Student: What is the starting design, and how does it sit on its target?

Tutor: It is a 63-residue minibinder against a DsrE/DsrF-like family protein from Bacillota. The structures and binding effects we discuss may be plausible, but all are computed, not measured.

Student: Here is the target: MKVIYHIDETDRWPLVLGNVKNMNAYYKEAKENCMIEVLANSAAVEGYALSSPEHETAMKTLSEEGIRFAACGNALKGTGLTKADIFDFVTVVPAGVVELAERQAEGYAYIRP

And here is the starting binder: QRKLTEEEKIDIYIYQVLLERYKKYKKNPKSPGTKRLIKRFEKKIKEAERRIERKGIFSYLFQ

This is the structural model for those sequences.
Amino acid sequence: MKVIYHIDETDRWPLVLGNVKNMNAYYKEAKENCMIEVLANSAAVEGYALSSPEHETAMKTLSEEGIRFAACGNALKGTGLTKADIFDFVTVVPAGVVELAERQAEGYAYIRP
Amino acid sequence: QRKLTEEEKIDIYIYQVLLERYKKYKKNPKSPGTKRLIKRFEKKIKEAERRIERKGIFSYLFQ
Repeated sequence: MKVIYHIDETDRWPLVLGNVKNMNAYYKEAKENCMIEVLANSAAVEGYALSSPEHETAMKTLSEEGIRFAACGNALKGTGLTKADIFDFVTVVPAGVVELAERQAEGYAYIRP
Repeated sequence: QRKLTEEEKIDIYIYQVLLERYKKYKKNPKSPGTKRLIKRFEKKIKEAERRIERKGIFSYLFQ
């Protein structure tokens, strides 16, 4: 199973992380492989900022379990953030919409909670 | 002292992390992005401090 979650509103982080936790737990219990990525663009990239630590521990734990957290580079620029200003486990991609399209072309299911 | 709720423990943790990071960023300002990040820290620190003050748990910061 391959899934890409899309978040573009900062207020959606609790819902997205809850859904990712539930899906990760489901496939672990089923002993099935599941590749999960979370792609943030627009204002939601601020949820990755060192100045916004509210979800950092939850994200770090999920990252250690194999969840990929990705940030749109163009959105980071628009918010005045650099890679040094976000959690070190977050991957920066040049354009979030390209990442979303390419993962779907590879057979990822798309979920926007 | 009473036991803190989980929400109160999170408020204390957030405030402490913000203060620690803010001190590091303020000590070594580098770029326009750094200045914007410092302002975000200041806003977030003020908000976290208000929650701690409203809940009357300021004394727990130094334990």

Which residues meet?

Tutor: Two binder helices cover the target's loop from Leu50 to Glu54. On helix 1, Ile14, Val17 and Leu18 gather around target Pro53. Arg21 forms a salt bridge with target Glu56 and a hydrogen bond to the backbone of target Leu50, while Tyr25 reaches target Leu50 and Ala84. On helix 2, Leu37 meets target Asp85, Phe41 covers target Leu50 and Ser51, and Arg40 and Lys44 pair with target Glu46 and Glu54, respectively.

Student: Taking that as our template, the best design so far, is F41L predicted to bind better, worse or the same?

Tutor: About the same, so the template stays. The smaller leucine still touches target Ser51 but loses Leu50. Binder Leu37 trades target Asp85 for Leu50, while binder Arg40 gains a hydrogen bond to the backbone of target Gly80 and binder Lys44 meets target Ser51. These neighbors may make up for the missing ring.

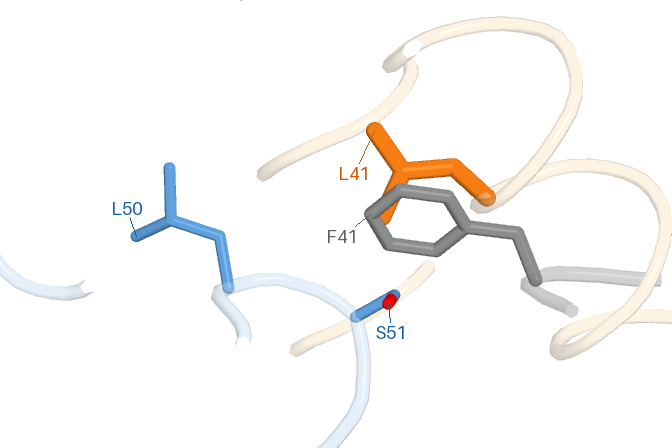
F41L beside target Leu50 and Ser51, with the old side chain in gray, the new one in orange and target residues in blue. The close-ups each come from a single predicted structure, whose polar contacts are dashed; a bond that most other predictions lack is treated as absent in the text.

Student: Is E20I/S31K a predicted upgrade?

Tutor: Yes, an upgrade, and it becomes the template. Binder position 20, in helix 1, has no lasting contact with the target as either residue. Ser31, in the loop between the helices, has none either, but the longer, positive Lys31 forms a salt bridge with target Asp85. That is a plausible source of the gain, though neither substitution is tried alone.

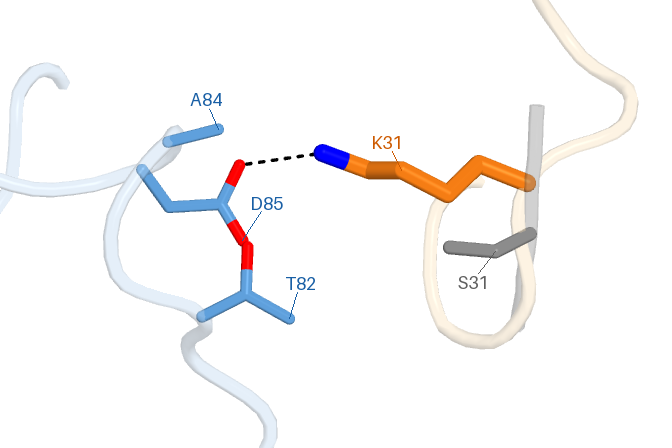
S31K with target Thr82, Ala84 and Asp85.

Student: Is L18R/R40Q expected to increase affinity?

Tutor: No; a large decrease is expected. In the template, binder Leu18 rests against target Ser51 and Pro53, and binder Arg40 touches target Ser51 and hydrogen-bonds to the backbone of target Thr79. The new design cannot be placed reliably, so there are no new contacts to read. Adding charge at a packing position or shortening a polar side chain could each be responsible.

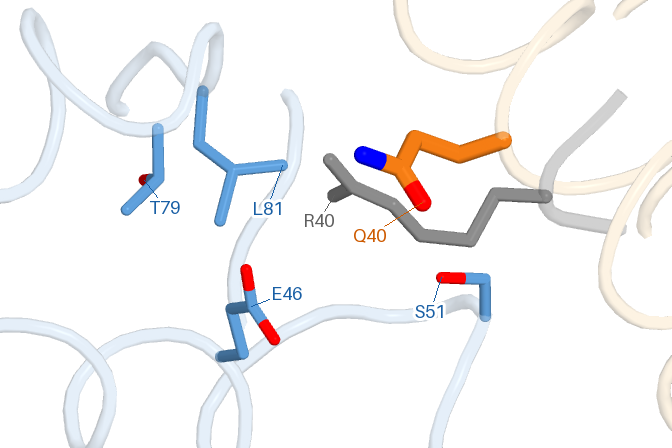
R40Q with target Glu46, Ser51, Thr79 and Leu81.

Student: Does L37M disrupt the modelled association?

Tutor: No, it is predicted to promote it strongly, and this is our new template. Methionine lies against target Asp85, just as leucine does. Elsewhere, binder Lys44 gains a hydrogen bond to target Ser52, and binder Arg40 leaves target Ser51. An unbranched, flexible side chain may let helix 2 settle more comfortably, but the contacts alone hardly explain so large a gain.

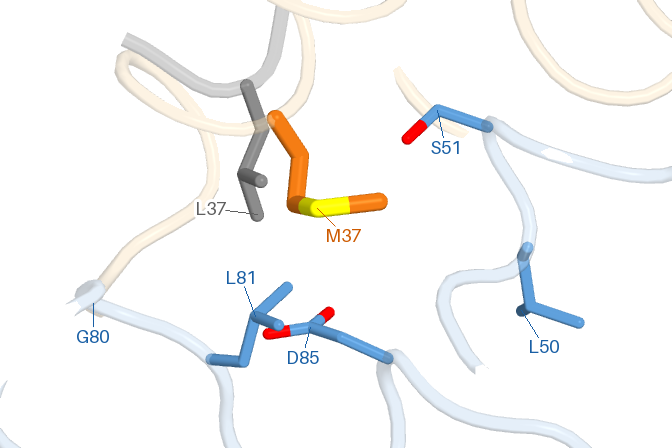
L37M with target Leu50, Ser51, Gly80, Leu81 and Asp85.

Student: How does predicted binding for T5S/R21Y compare with this template?

Tutor: It is far worse. Binder position 5, in the opening loop, stays clear of the target. Arg21, though, holds target Leu50 and Glu56, and tyrosine has no positive charge for that salt bridge. The binder shifts, with Tyr21 now against target Ile111 and hydrogen-bonded to the backbone of target Arg112. Binder Arg40 and Lys44 lose their salt bridges, and binder Arg36 loses a hydrogen bond to the backbone of target Thr79. Replacing Arg21 is the likelier cause, although it is not isolated.

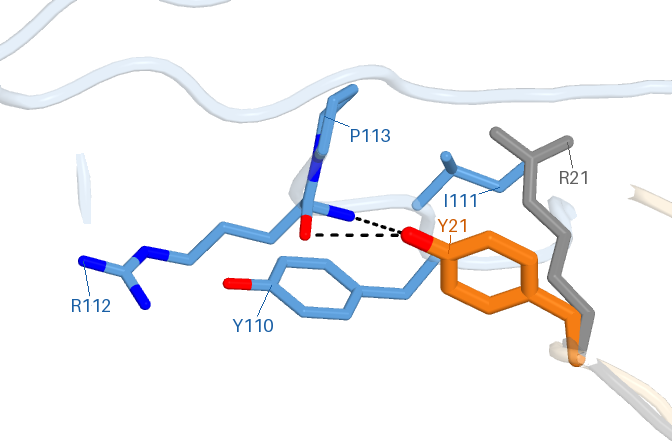
R21Y with target Tyr110, Ile111, Arg112 and Pro113, the old binder laid onto the new pose.

Student: Would I14F count as an upgrade?

Tutor: No, a large predicted downgrade. Phenylalanine touches target Pro53 and Glu54, as isoleucine does, but binder Val17 loses target Pro53 and binder Lys44 loses its hydrogen bond to target Ser52. Perhaps the broad, rigid ring fits this part of the loop less well than a compact branched side chain.

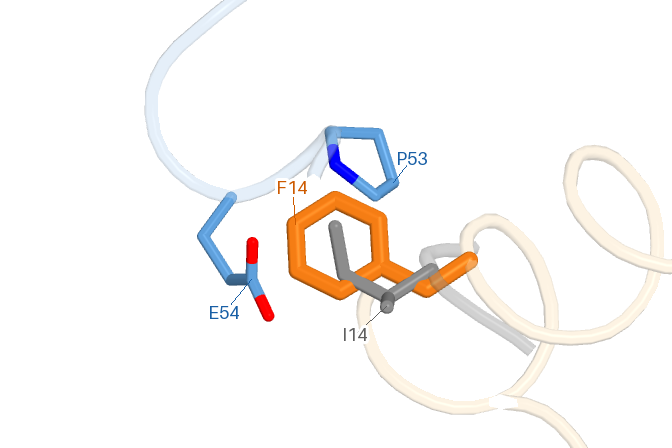
I14F with target Pro53 and Glu54.

Student: Should we expect higher affinity from G33S?

Tutor: No; little change is expected, and Gly33 stays. This binder loop glycine has no sustained contact, and serine only grazes target Gly80, Thr82 and Asp85. Binder Arg36 moves its hydrogen bond from the backbone of target Thr79 to that of Gly80, which looks like an even exchange.

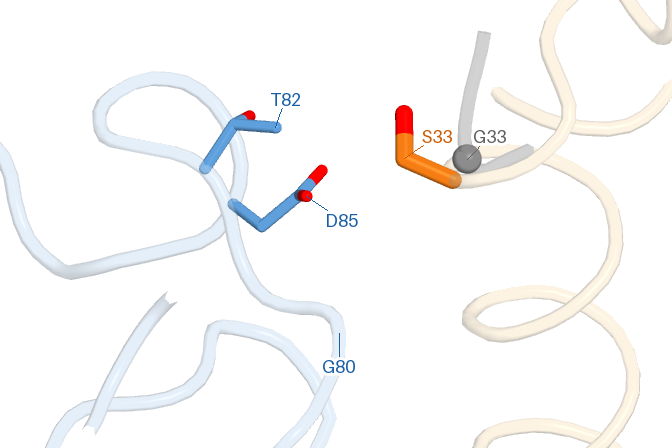
G33S with target Gly80, Thr82 and Asp85.

Student: Does I14F/K35R disrupt association?

Tutor: Yes, severely, according to the prediction. Binder position 35, in helix 2, keeps its charge and engages the target with neither side chain. Phe14 retains target Glu54 but loses Pro53, the binder sits differently, and its Arg36 no longer bonds to target Thr79. Since I14F alone already does badly, it is the natural suspect.

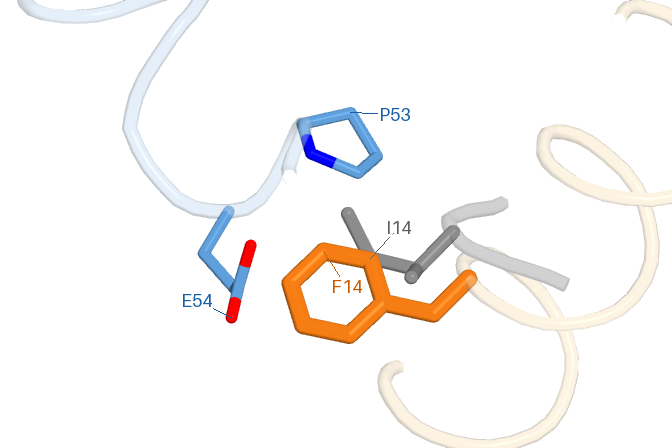
I14F, from the I14F/K35R design, with target Pro53 and Glu54.

Student: And is I14F/K55E better, worse or the same?

Tutor: Far worse in predicted binding. The charge reversal at binder position 55, in helix 2, neither makes nor breaks a target contact, and Phe14 still meets target Pro53 and Glu54. The contacts don't explain this loss, but the phenylalanine is common to all three designs. Touching the same residues need not mean fitting them equally well.

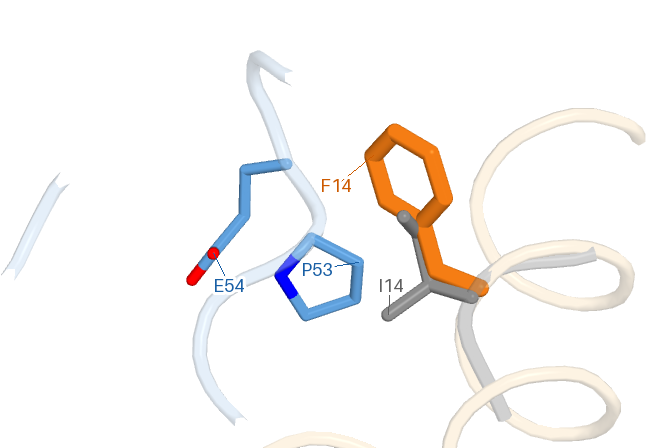
I14F, from the I14F/K55E design, with target Pro53 and Glu54.

Student: Is L18E an upgrade?

Tutor: No, it is predicted to be a steep downgrade. Binder Leu18 covers target Ser51 and Pro53, and with glutamate there no dependable bound structure emerges. A charged group is costly to shield from water, and a proline ring offers it no compensating partner. Together with the earlier design carrying Arg18, this suggests the position needs a nonpolar side chain.

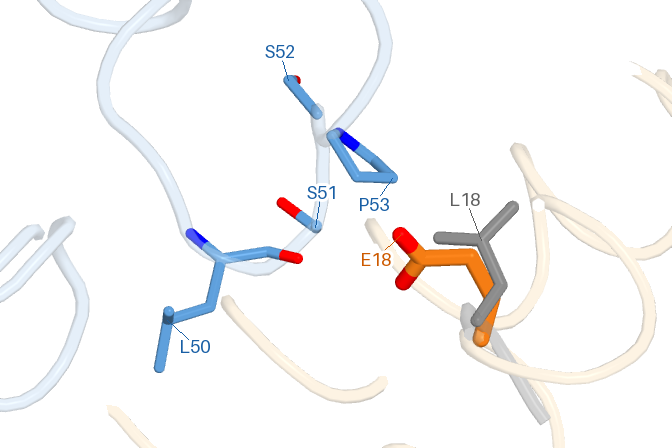
L18E with target Leu50, Ser51, Ser52 and Pro53, the variant laid onto the earlier design's pose.

Student: Is V17I/R40H expected to raise affinity?

Tutor: No; a sharp fall is expected. In the current template, binder Val17 touches target Pro53, while binder Arg40 pairs with target Glu46, hydrogen-bonds to the backbone of target Thr79 and lies along target Leu81. The new design's placement is too uncertain to give contacts. Histidine is shorter and mostly uncharged, so it probably cannot do all those jobs, though the bulkier Ile17 may also contribute.

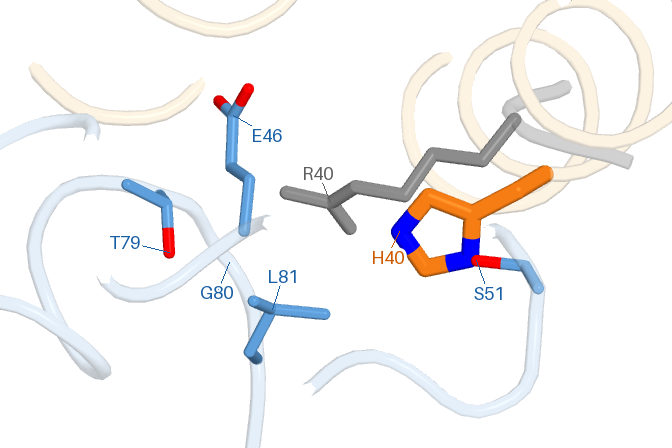
R40H with target Glu46, Ser51, Thr79, Gly80 and Leu81.

Student: Does R40K/F41Q interfere with association?

Tutor: Yes, the predicted disruption is large, and again there is no trustworthy pose. Lysine keeps the charge at binder position 40 but lacks arginine's broad hydrogen-bonding tip for bridging target Glu46 and Thr79. Glutamine puts a polar amide where binder Phe41 covers target Leu50 and Ser51. Either could be costly, and we cannot separate them.

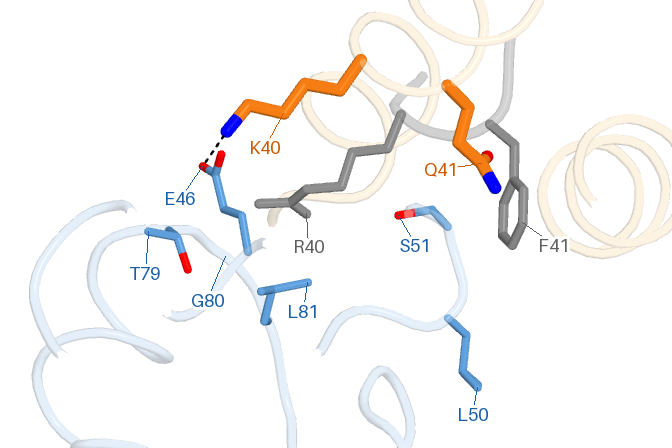
R40K/F41Q with target Glu46, Leu50, Ser51, Thr79, Gly80 and Leu81.

Student: Where does R40H/F41W stand against the template?

Tutor: Its predicted binding is far worse. Trp41 keeps phenylalanine's contacts with target Leu50 and Ser51, but His40 hydrogen-bonds to target Ser51 instead of reaching Glu46, Thr79 and Leu81. Binder Tyr25 also loses a hydrogen bond to target Asp85, and binder Arg36 lets go of target Thr79 and Gly80. Lost reach at position 40 could explain this, as could tryptophan's bulk.

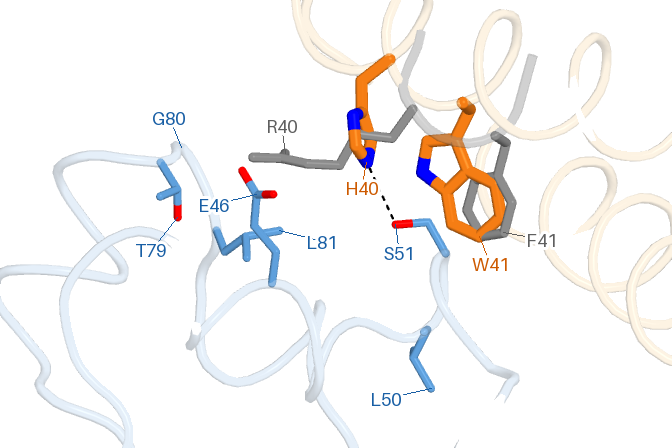
R40H/F41W with target Glu46, Leu50, Ser51, Thr79, Gly80 and Leu81.

Student: Is R36M an upgrade in the predictions?

Tutor: No, more of a sidegrade, so we keep Arg36. Methionine in this helix 2 position still rests against target Gly80 but gives up the hydrogen bond to the backbone of target Thr79. That bond seems dispensable, so its loss in earlier designs may be more symptom than cause.

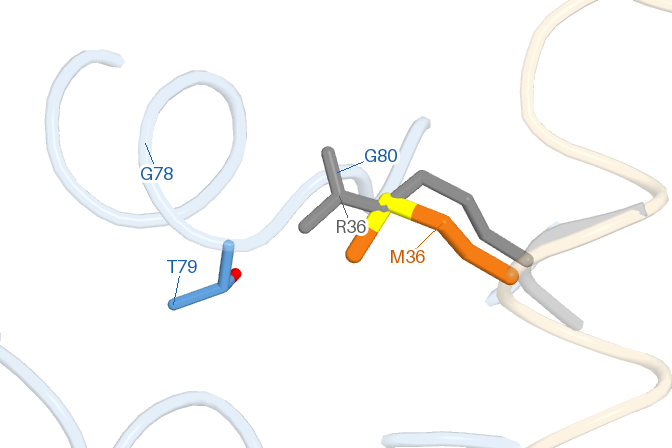
R36M with target Gly78, Thr79 and Gly80.

Student: Is I10F expected to improve affinity?

Tutor: No; essentially no change is expected, and the template stands. Binder Ile10, early in helix 1, has no persistent contact, whereas phenylalanine reaches target Glu54. A nonpolar ring beside a charged residue at the interface's edge probably earns little.

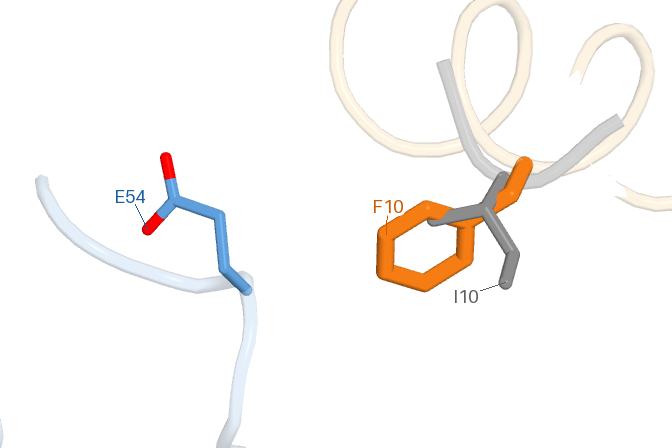
I10F with target Glu54.

Student: Does L19A disrupt association?

Tutor: No, association is predicted to be about the same, and it is not adopted. Neither leucine nor alanine at this helix 1 position engages the target, and alanine suits a helix well, so the interface presumably has little to lose.

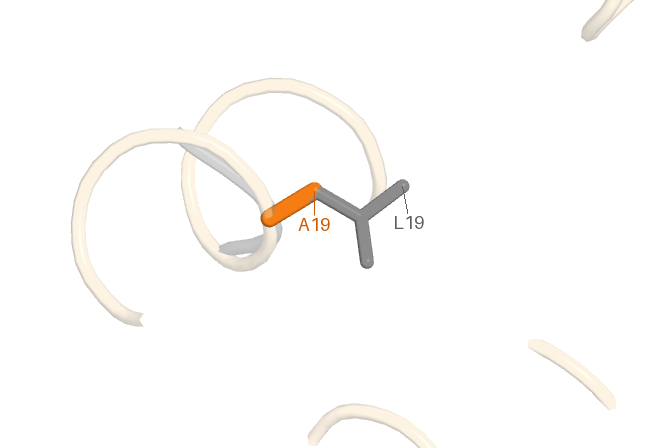
L19A, with no target residue close enough to be drawn.

Student: Which design is best overall?

Tutor: The one carrying E20I/S31K/L37M, which has a confidently modelled interface and is predicted to bind far better than the start.

Its sequence is: QRKLTEEEKIDIYIYQVLLIRYKKYKKNPKKPGTKRMIKRFEKKIKEAERRIERKGIFSYLFQ

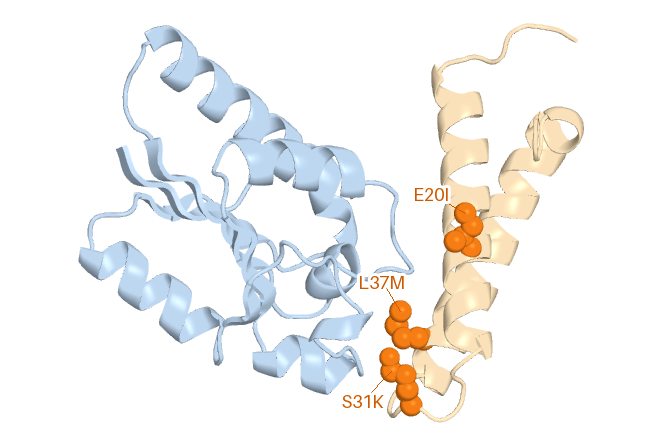
The whole final complex, with the target in pale blue, the binder in pale orange and the side chains that differ from the start as orange spheres.

Student: So what does this target want from a binder?

Tutor: The predictions favor compact nonpolar side chains around target Pro53, here binder Ile14, Val17 and Leu18. Target Leu50 and Ser51 suit a hydrophobic cover at binder position 41, where leucine matches phenylalanine in the starting design. Methionine is preferred to leucine at binder position 37, beside target Asp85, which also accepts a hydrogen bond from binder Tyr25. The Ile20 and Lys31 pair helps, though the Lys31 salt bridge is not a steady feature of the final interface.

Around that core, the predictions favor long positive side chains facing the target's glutamates: binder Arg21 for Glu56, Arg40 for Glu46 and Lys44 for Glu54. Every design that replaces Arg21 or Arg40 fares far worse, although each carries a second substitution. Binder positions 10, 19, 33 and 36 tolerate the changes tried, without gain. Above all, the predictions argue against phenylalanine at binder position 14, a charge at 18, and giving up the arginines at 21 and 40.